Student: The target is phosphoglycolate phosphatase from Pseudomonadota. Where on it does our 63-residue minibinder sit?

Target sequence: MLQTPDRLDPEVVIFDFDGVIIDSVPTKNGGFAILYGIDDAETEERMRQTIWRNGGLSRFKMLAILEREMFGRDPGPAEIDDLARRYAEIVDPRVPDCALIAGAETVLDRLDGTPCHLVSGTPHEVLMGTVRAKGLERHFRSITGSPNVKAEVFARIVAAGGHDPARSLAIGDSLTELEAARKAGMAFVGVVSEGLPNPFPPDVTVVGDLHGLAQRL

Starting binder: MTVRFDPSPDPDELRAQARELLRERGLSSDSRQVNITLFRDNDDDPDSPTYSLRLEIWPDDER

Tutor: The binder's second strand pairs with the target's backbone along R141 to G145, while its first helix faces the target helix bearing H124, E125, M128 and R132. All the structures and outcomes we discuss are computed predictions, not measurements. Each trial mutates the best design so far, called the reference.

Student: The first trial is R40T. On the binder's second strand, R40 lies against target R138, hydrogen-bonds to its backbone, and pairs backbones with target R141. Does R40T reduce predicted affinity?

Tutor: Yes, it is predicted to reduce it sharply. No reliable pose emerges, but threonine is probably too short to replace arginine's contacts.

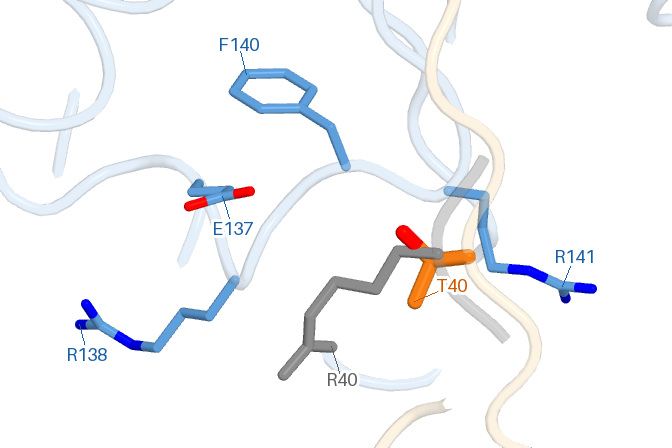
R40T overlaid on the reference pose, with the old side chain gray, the new one orange, and target E137, R138, F140 and R141 blue. Here and below, any dashes link polar atoms that lie close in one sampled model; the description keeps to bonds found in a majority of the models.

Student: How is predicted binding affected by R40W, which replaces that same arginine beside target R138?

Tutor: Very negatively, and the modelled placement is uncertain. Bulk alone apparently cannot substitute for a flexible, hydrogen-bonding side chain.

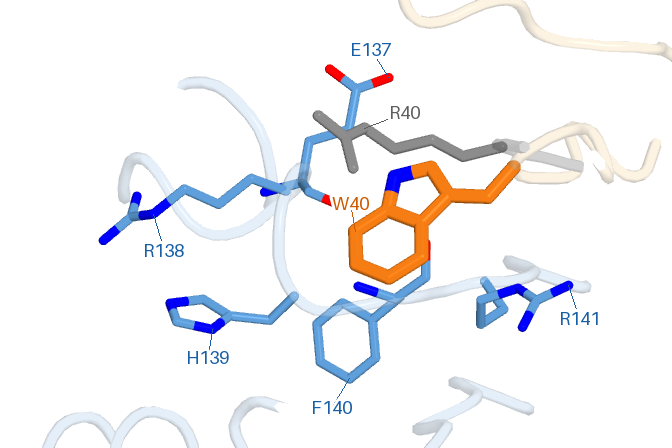
R40W overlaid on the reference pose, beside target E137 through R141.

Student: True or false: R40E, reversing the charge there, is expected to cost binding.

Tutor: True, much of the predicted binding is lost, with no dependable pose. Glutamate cannot donate arginine's hydrogen bond, and nearby target E137 may repel it.

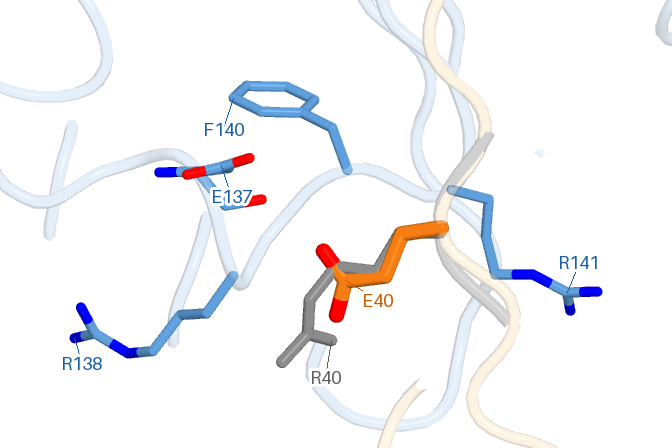
R40E placed on the reference pose, near target E137, R138 and R141.

Student: Binder I36, on the same strand, rests against target H124, and its backbone hydrogen-bonds to H124 and G145. Describe how the I36V variant is predicted to bind compared with the reference.

Tutor: Far more weakly, by prediction, and without a settled pose. The smaller valine may cover H124 too poorly, though that hardly explains so large an effect.

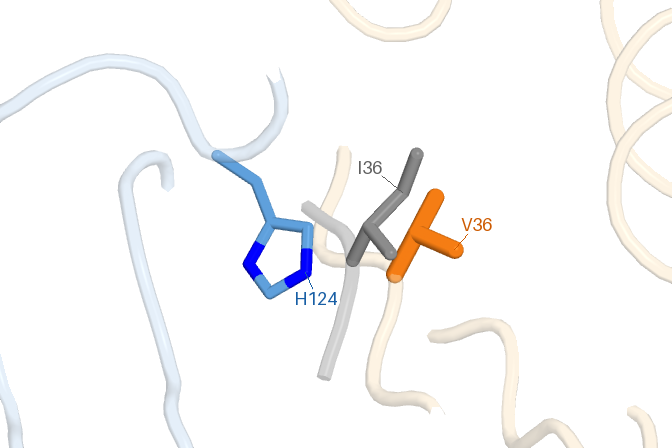
I36V beside target H124.

Student: D12, in the binder's first helix, forms a salt bridge with target R132. Does D12Y reduce computed affinity?

Tutor: Yes, computed affinity falls greatly. There is no trustworthy pose to inspect, but neutral tyrosine cannot keep the salt bridge, a plausible cause.

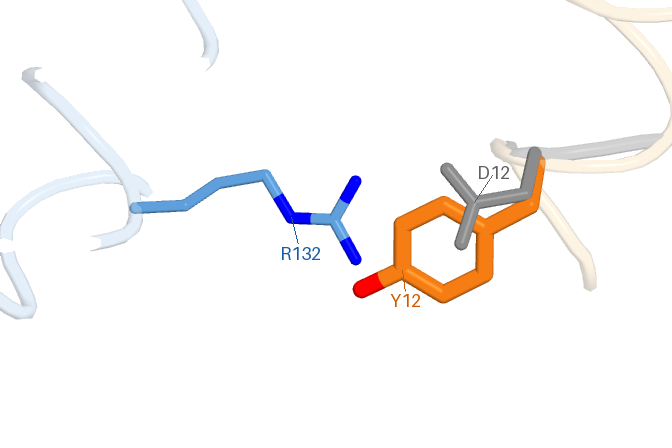
D12Y overlaid on the reference pose, beside target R132.

Student: Back at binder R40, next to target R138, how is modelled binding affected by R40Q?

Tutor: Negatively, by a wide margin, leaving the predicted pose unresolved. Glutamine can donate hydrogen bonds, so arginine's reach or positive charge seems to matter too.

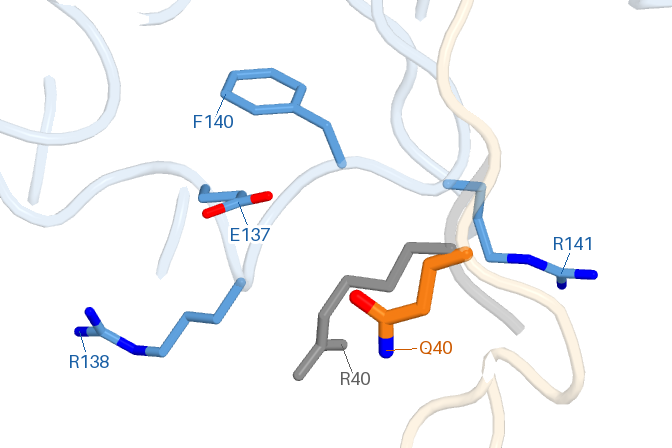
R40Q placed on the reference pose, near target E137, R138 and R141.

Student: R19S+R40A replaces both that arginine and the binder's first-helix R19, which salt-bridges to target E125. True or false: this would cost predicted binding.

Tutor: True, the predicted loss is large, with no convincing pose. The other R40 mutations suggest R40A could suffice, but neither change is isolated here. The starting design remains the reference.

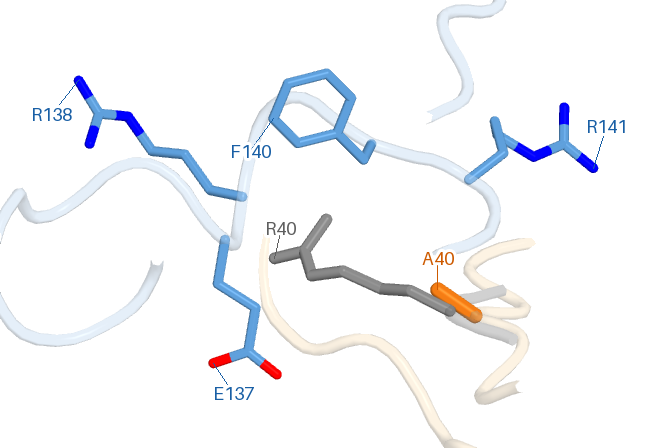
R40A overlaid on the reference pose, near target E137, R138 and R141.

Student: Binder W58, in a loop, leans on target P147 and N148. Describe the W58F variant's expected binding relative to the reference.

Tutor: It is expected to bind more tightly and becomes the reference. F58 makes no consistent target contact in this model, so the contacts don't explain the gain.

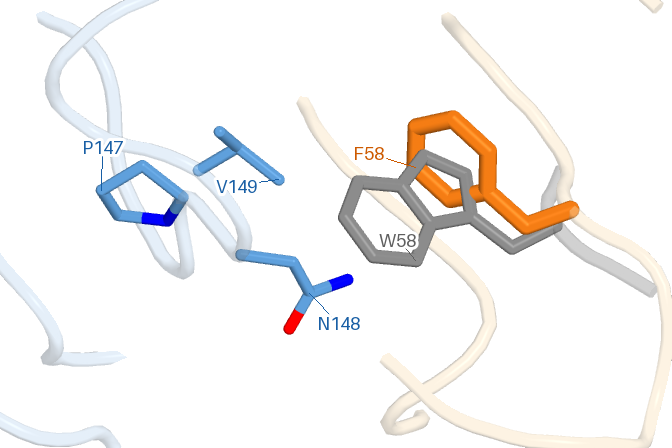
W58F beside target P147, N148 and V149.

Student: Does I36F, enlarging the binder residue against target H124, reduce predicted affinity?

Tutor: No, predicted affinity stays about the same, and the reference keeps I36. F36 still touches H124 but loses its backbone hydrogen bonds. Elsewhere, binder L38 gains contact with target M128 while binder T37 loses packing against target T144, among other exchanges that may cancel out.

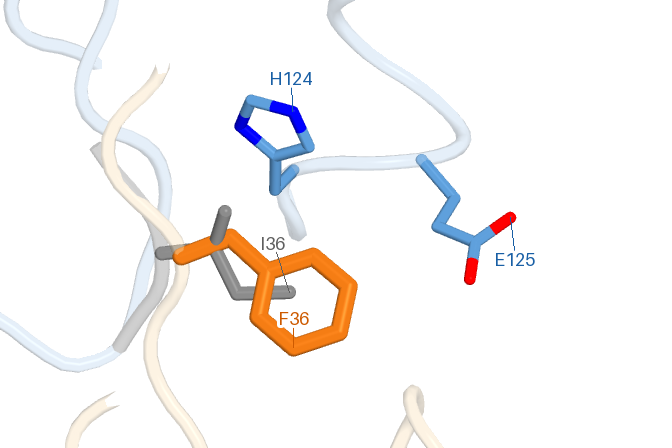
I36F beside target H124 and E125.

Student: Binder Y51, on the third strand, grazes target E137, and binder D60, in a loop, grazes target P77. How is computed binding affected by Y51R+D60Y?

Tutor: Very negatively, in the prediction. R51 forms a salt bridge with E137 and Y60 settles against P77, but the pose shifts. Binder D43 loses its salt bridge to target R141, and packing against target E125 and T144 is lost too. The new contacts may be incompatible with the old arrangement, though neither mutation can be singled out.

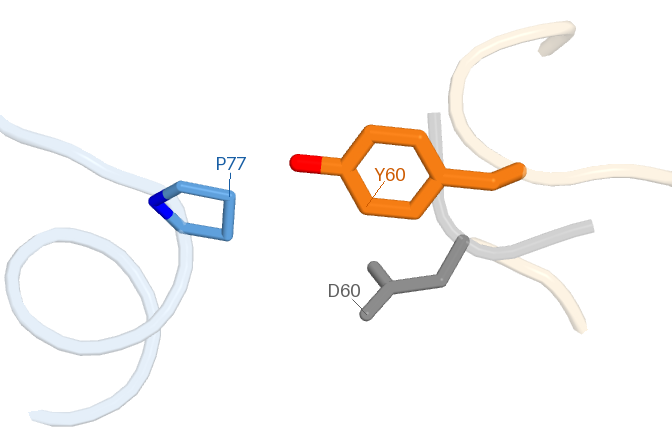
D60Y beside target P77.

Student: Binder L38, on the second strand, pairs backbones with target I143, and D60 still skims P77. True or false: L38R+D60L would cost predicted binding.

Tutor: True, predicted binding is lost. R38 keeps the pairing, lies against I143, salt-bridges to target E137 and hydrogen-bonds to the backbone of target F140. L60 hardly reaches P77, and binder R19 loses packing against target E125. Burying a charge near target M128 may cost more than the new bonds repay, but D60L could also be responsible.

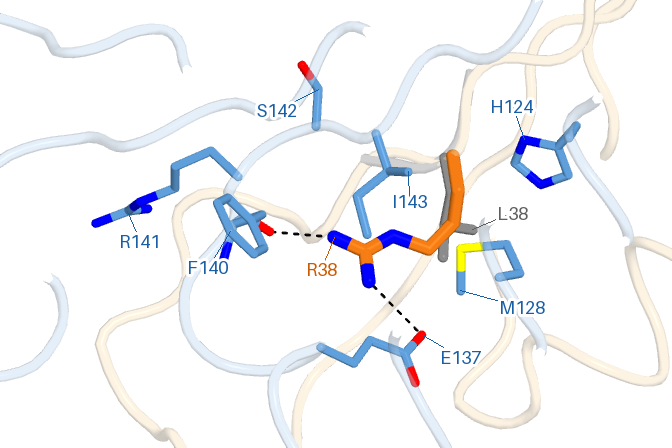
L38R among target M128, E137, F140 and I143.

Student: Binder R15, in the first helix, sits near the likewise positive target R132, while binder F39, on the second strand, rests on target S142. Describe the R15F+F39E variant's modelled binding compared with the reference.

Tutor: It is modelled to bind more tightly, so both mutations join W58F in the reference. F15 nestles against target H124 and M128, whereas E39 only brushes target R141 and S142. Binder S29 gains a hydrogen bond to target E125 and binder L38 meets M128, although some contacts go, including binder E56's salt bridge to target R156. Trading charge repulsion for nonpolar packing plausibly helps, but neither mutation is tested alone.

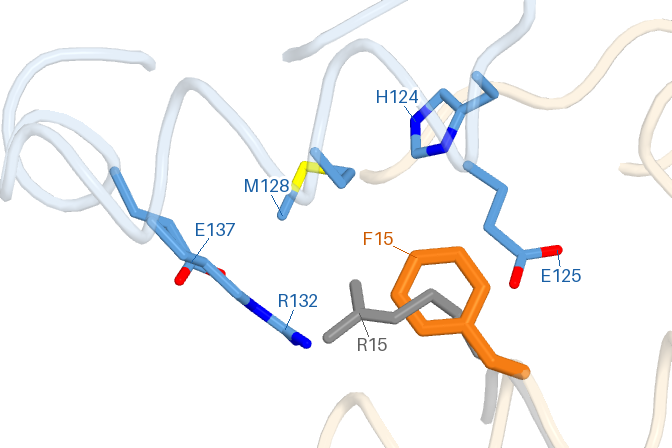
R15F among target H124, E125, M128 and R132.

Student: N35, on the binder's second strand, hydrogen-bonds to the backbone of target G145 and P147. Does N35M reduce expected affinity?

Tutor: No, it raises expected affinity and is carried forward. M35 lies across target T144, P147 and N148, and binder E56 regains its bridge to target R156. A flexible nonpolar chain may suit this patch better than hydrogen bonds that compete with water.

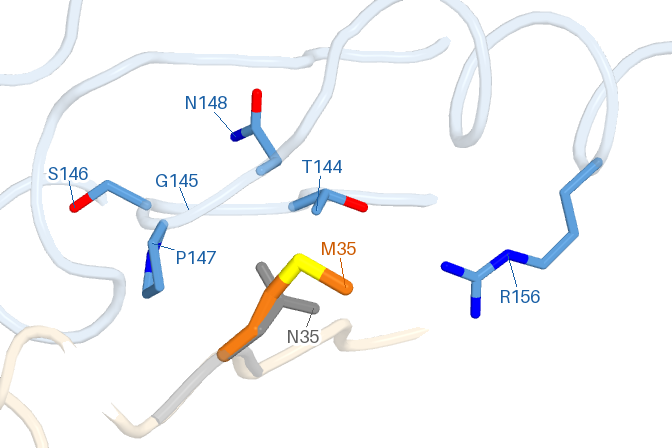
N35M beside target T144 through N148, and R156.

Student: Binder R40 now contacts target R138 and R141, and E56, on the binder's third strand, has that bridge to R156. How is predicted binding affected by R40E+E56W?

Tutor: Negatively, with a large predicted loss and no reliable pose. R40E alone is already damaging in the starting design, so it may explain this, and the share of E56W is unknown.

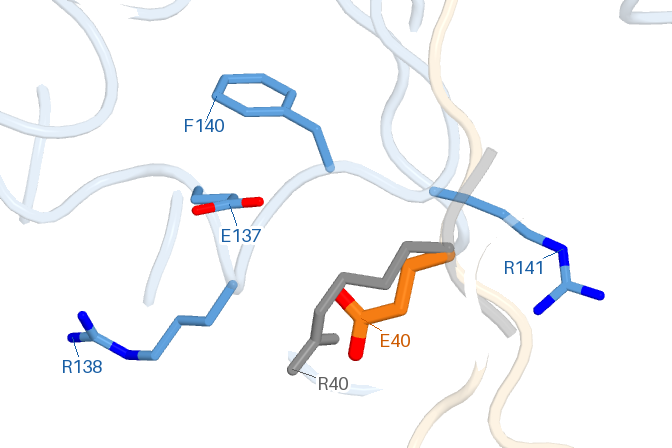
R40E overlaid on the reference pose, beside target E137, R138 and R141.

Student: True or false: M35S, shortening the binder side chain that covers target T144, P147 and N148, would cost computed binding.

Tutor: True, computed binding drops, so M35 stays. Serine restores asparagine's hydrogen bonds and still touches P147, but the E56 bridge disappears, as does binder R63's contact with P147. Both polar residues trail methionine, suggesting that broad packing matters more here.

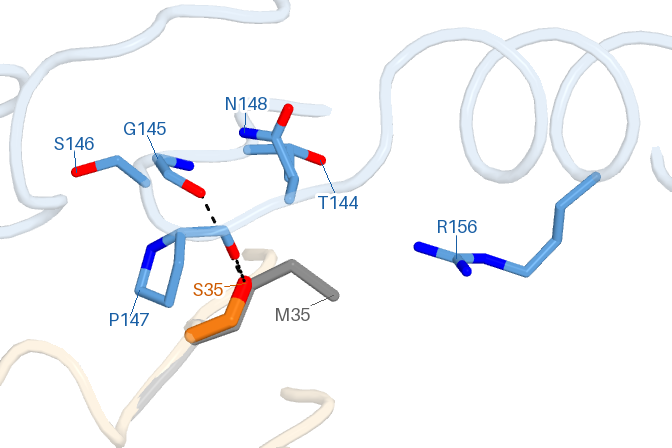
M35S beside target T144 through N148, and R156.

Student: Which design comes out best overall?

Tutor: The one carrying R15F+N35M+F39E+W58F. It is predicted to bind far better than the start, with a confidently modelled interface.

Final binder: MTVRFDPSPDPDELFAQARELLRERGLSSDSRQVMITLERDNDDDPDSPTYSLRLEIFPDDER

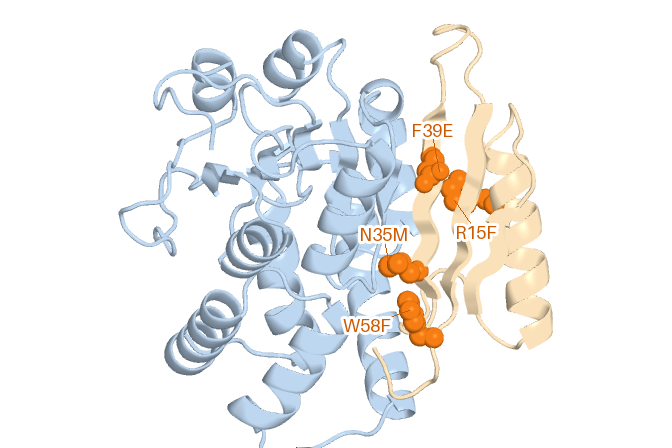
The final complex, with the target pale blue, the binder pale orange, and side chains that differ from the start as orange spheres.

Student: So what does this target want from a binder?

Tutor: The predictions favor a strand paired with the target's backbone through binder positions 36, 38 and 40. They prefer arginine at 40, reaching target R138, and isoleucine or phenylalanine at 36, against target H124. Nonpolar side chains seem to suit the neighboring surfaces: methionine at 35 over target P147 and, judging only from paired mutations, phenylalanine at 15 and leucine at 38 by target M128. Phenylalanine beats tryptophan at 58, for unclear reasons.

Around that core, they favor keeping binder D12 opposite target R132. The final model also has salt bridges from binder R19, R32, D43, E56 and R63 to target E125, D81, R141, R156 and E152, respectively, though none is tested alone. The predictions argue against replacing R40, shrinking I36, putting a small polar residue at 35, or adding peripheral contacts at the price of shifting the pose.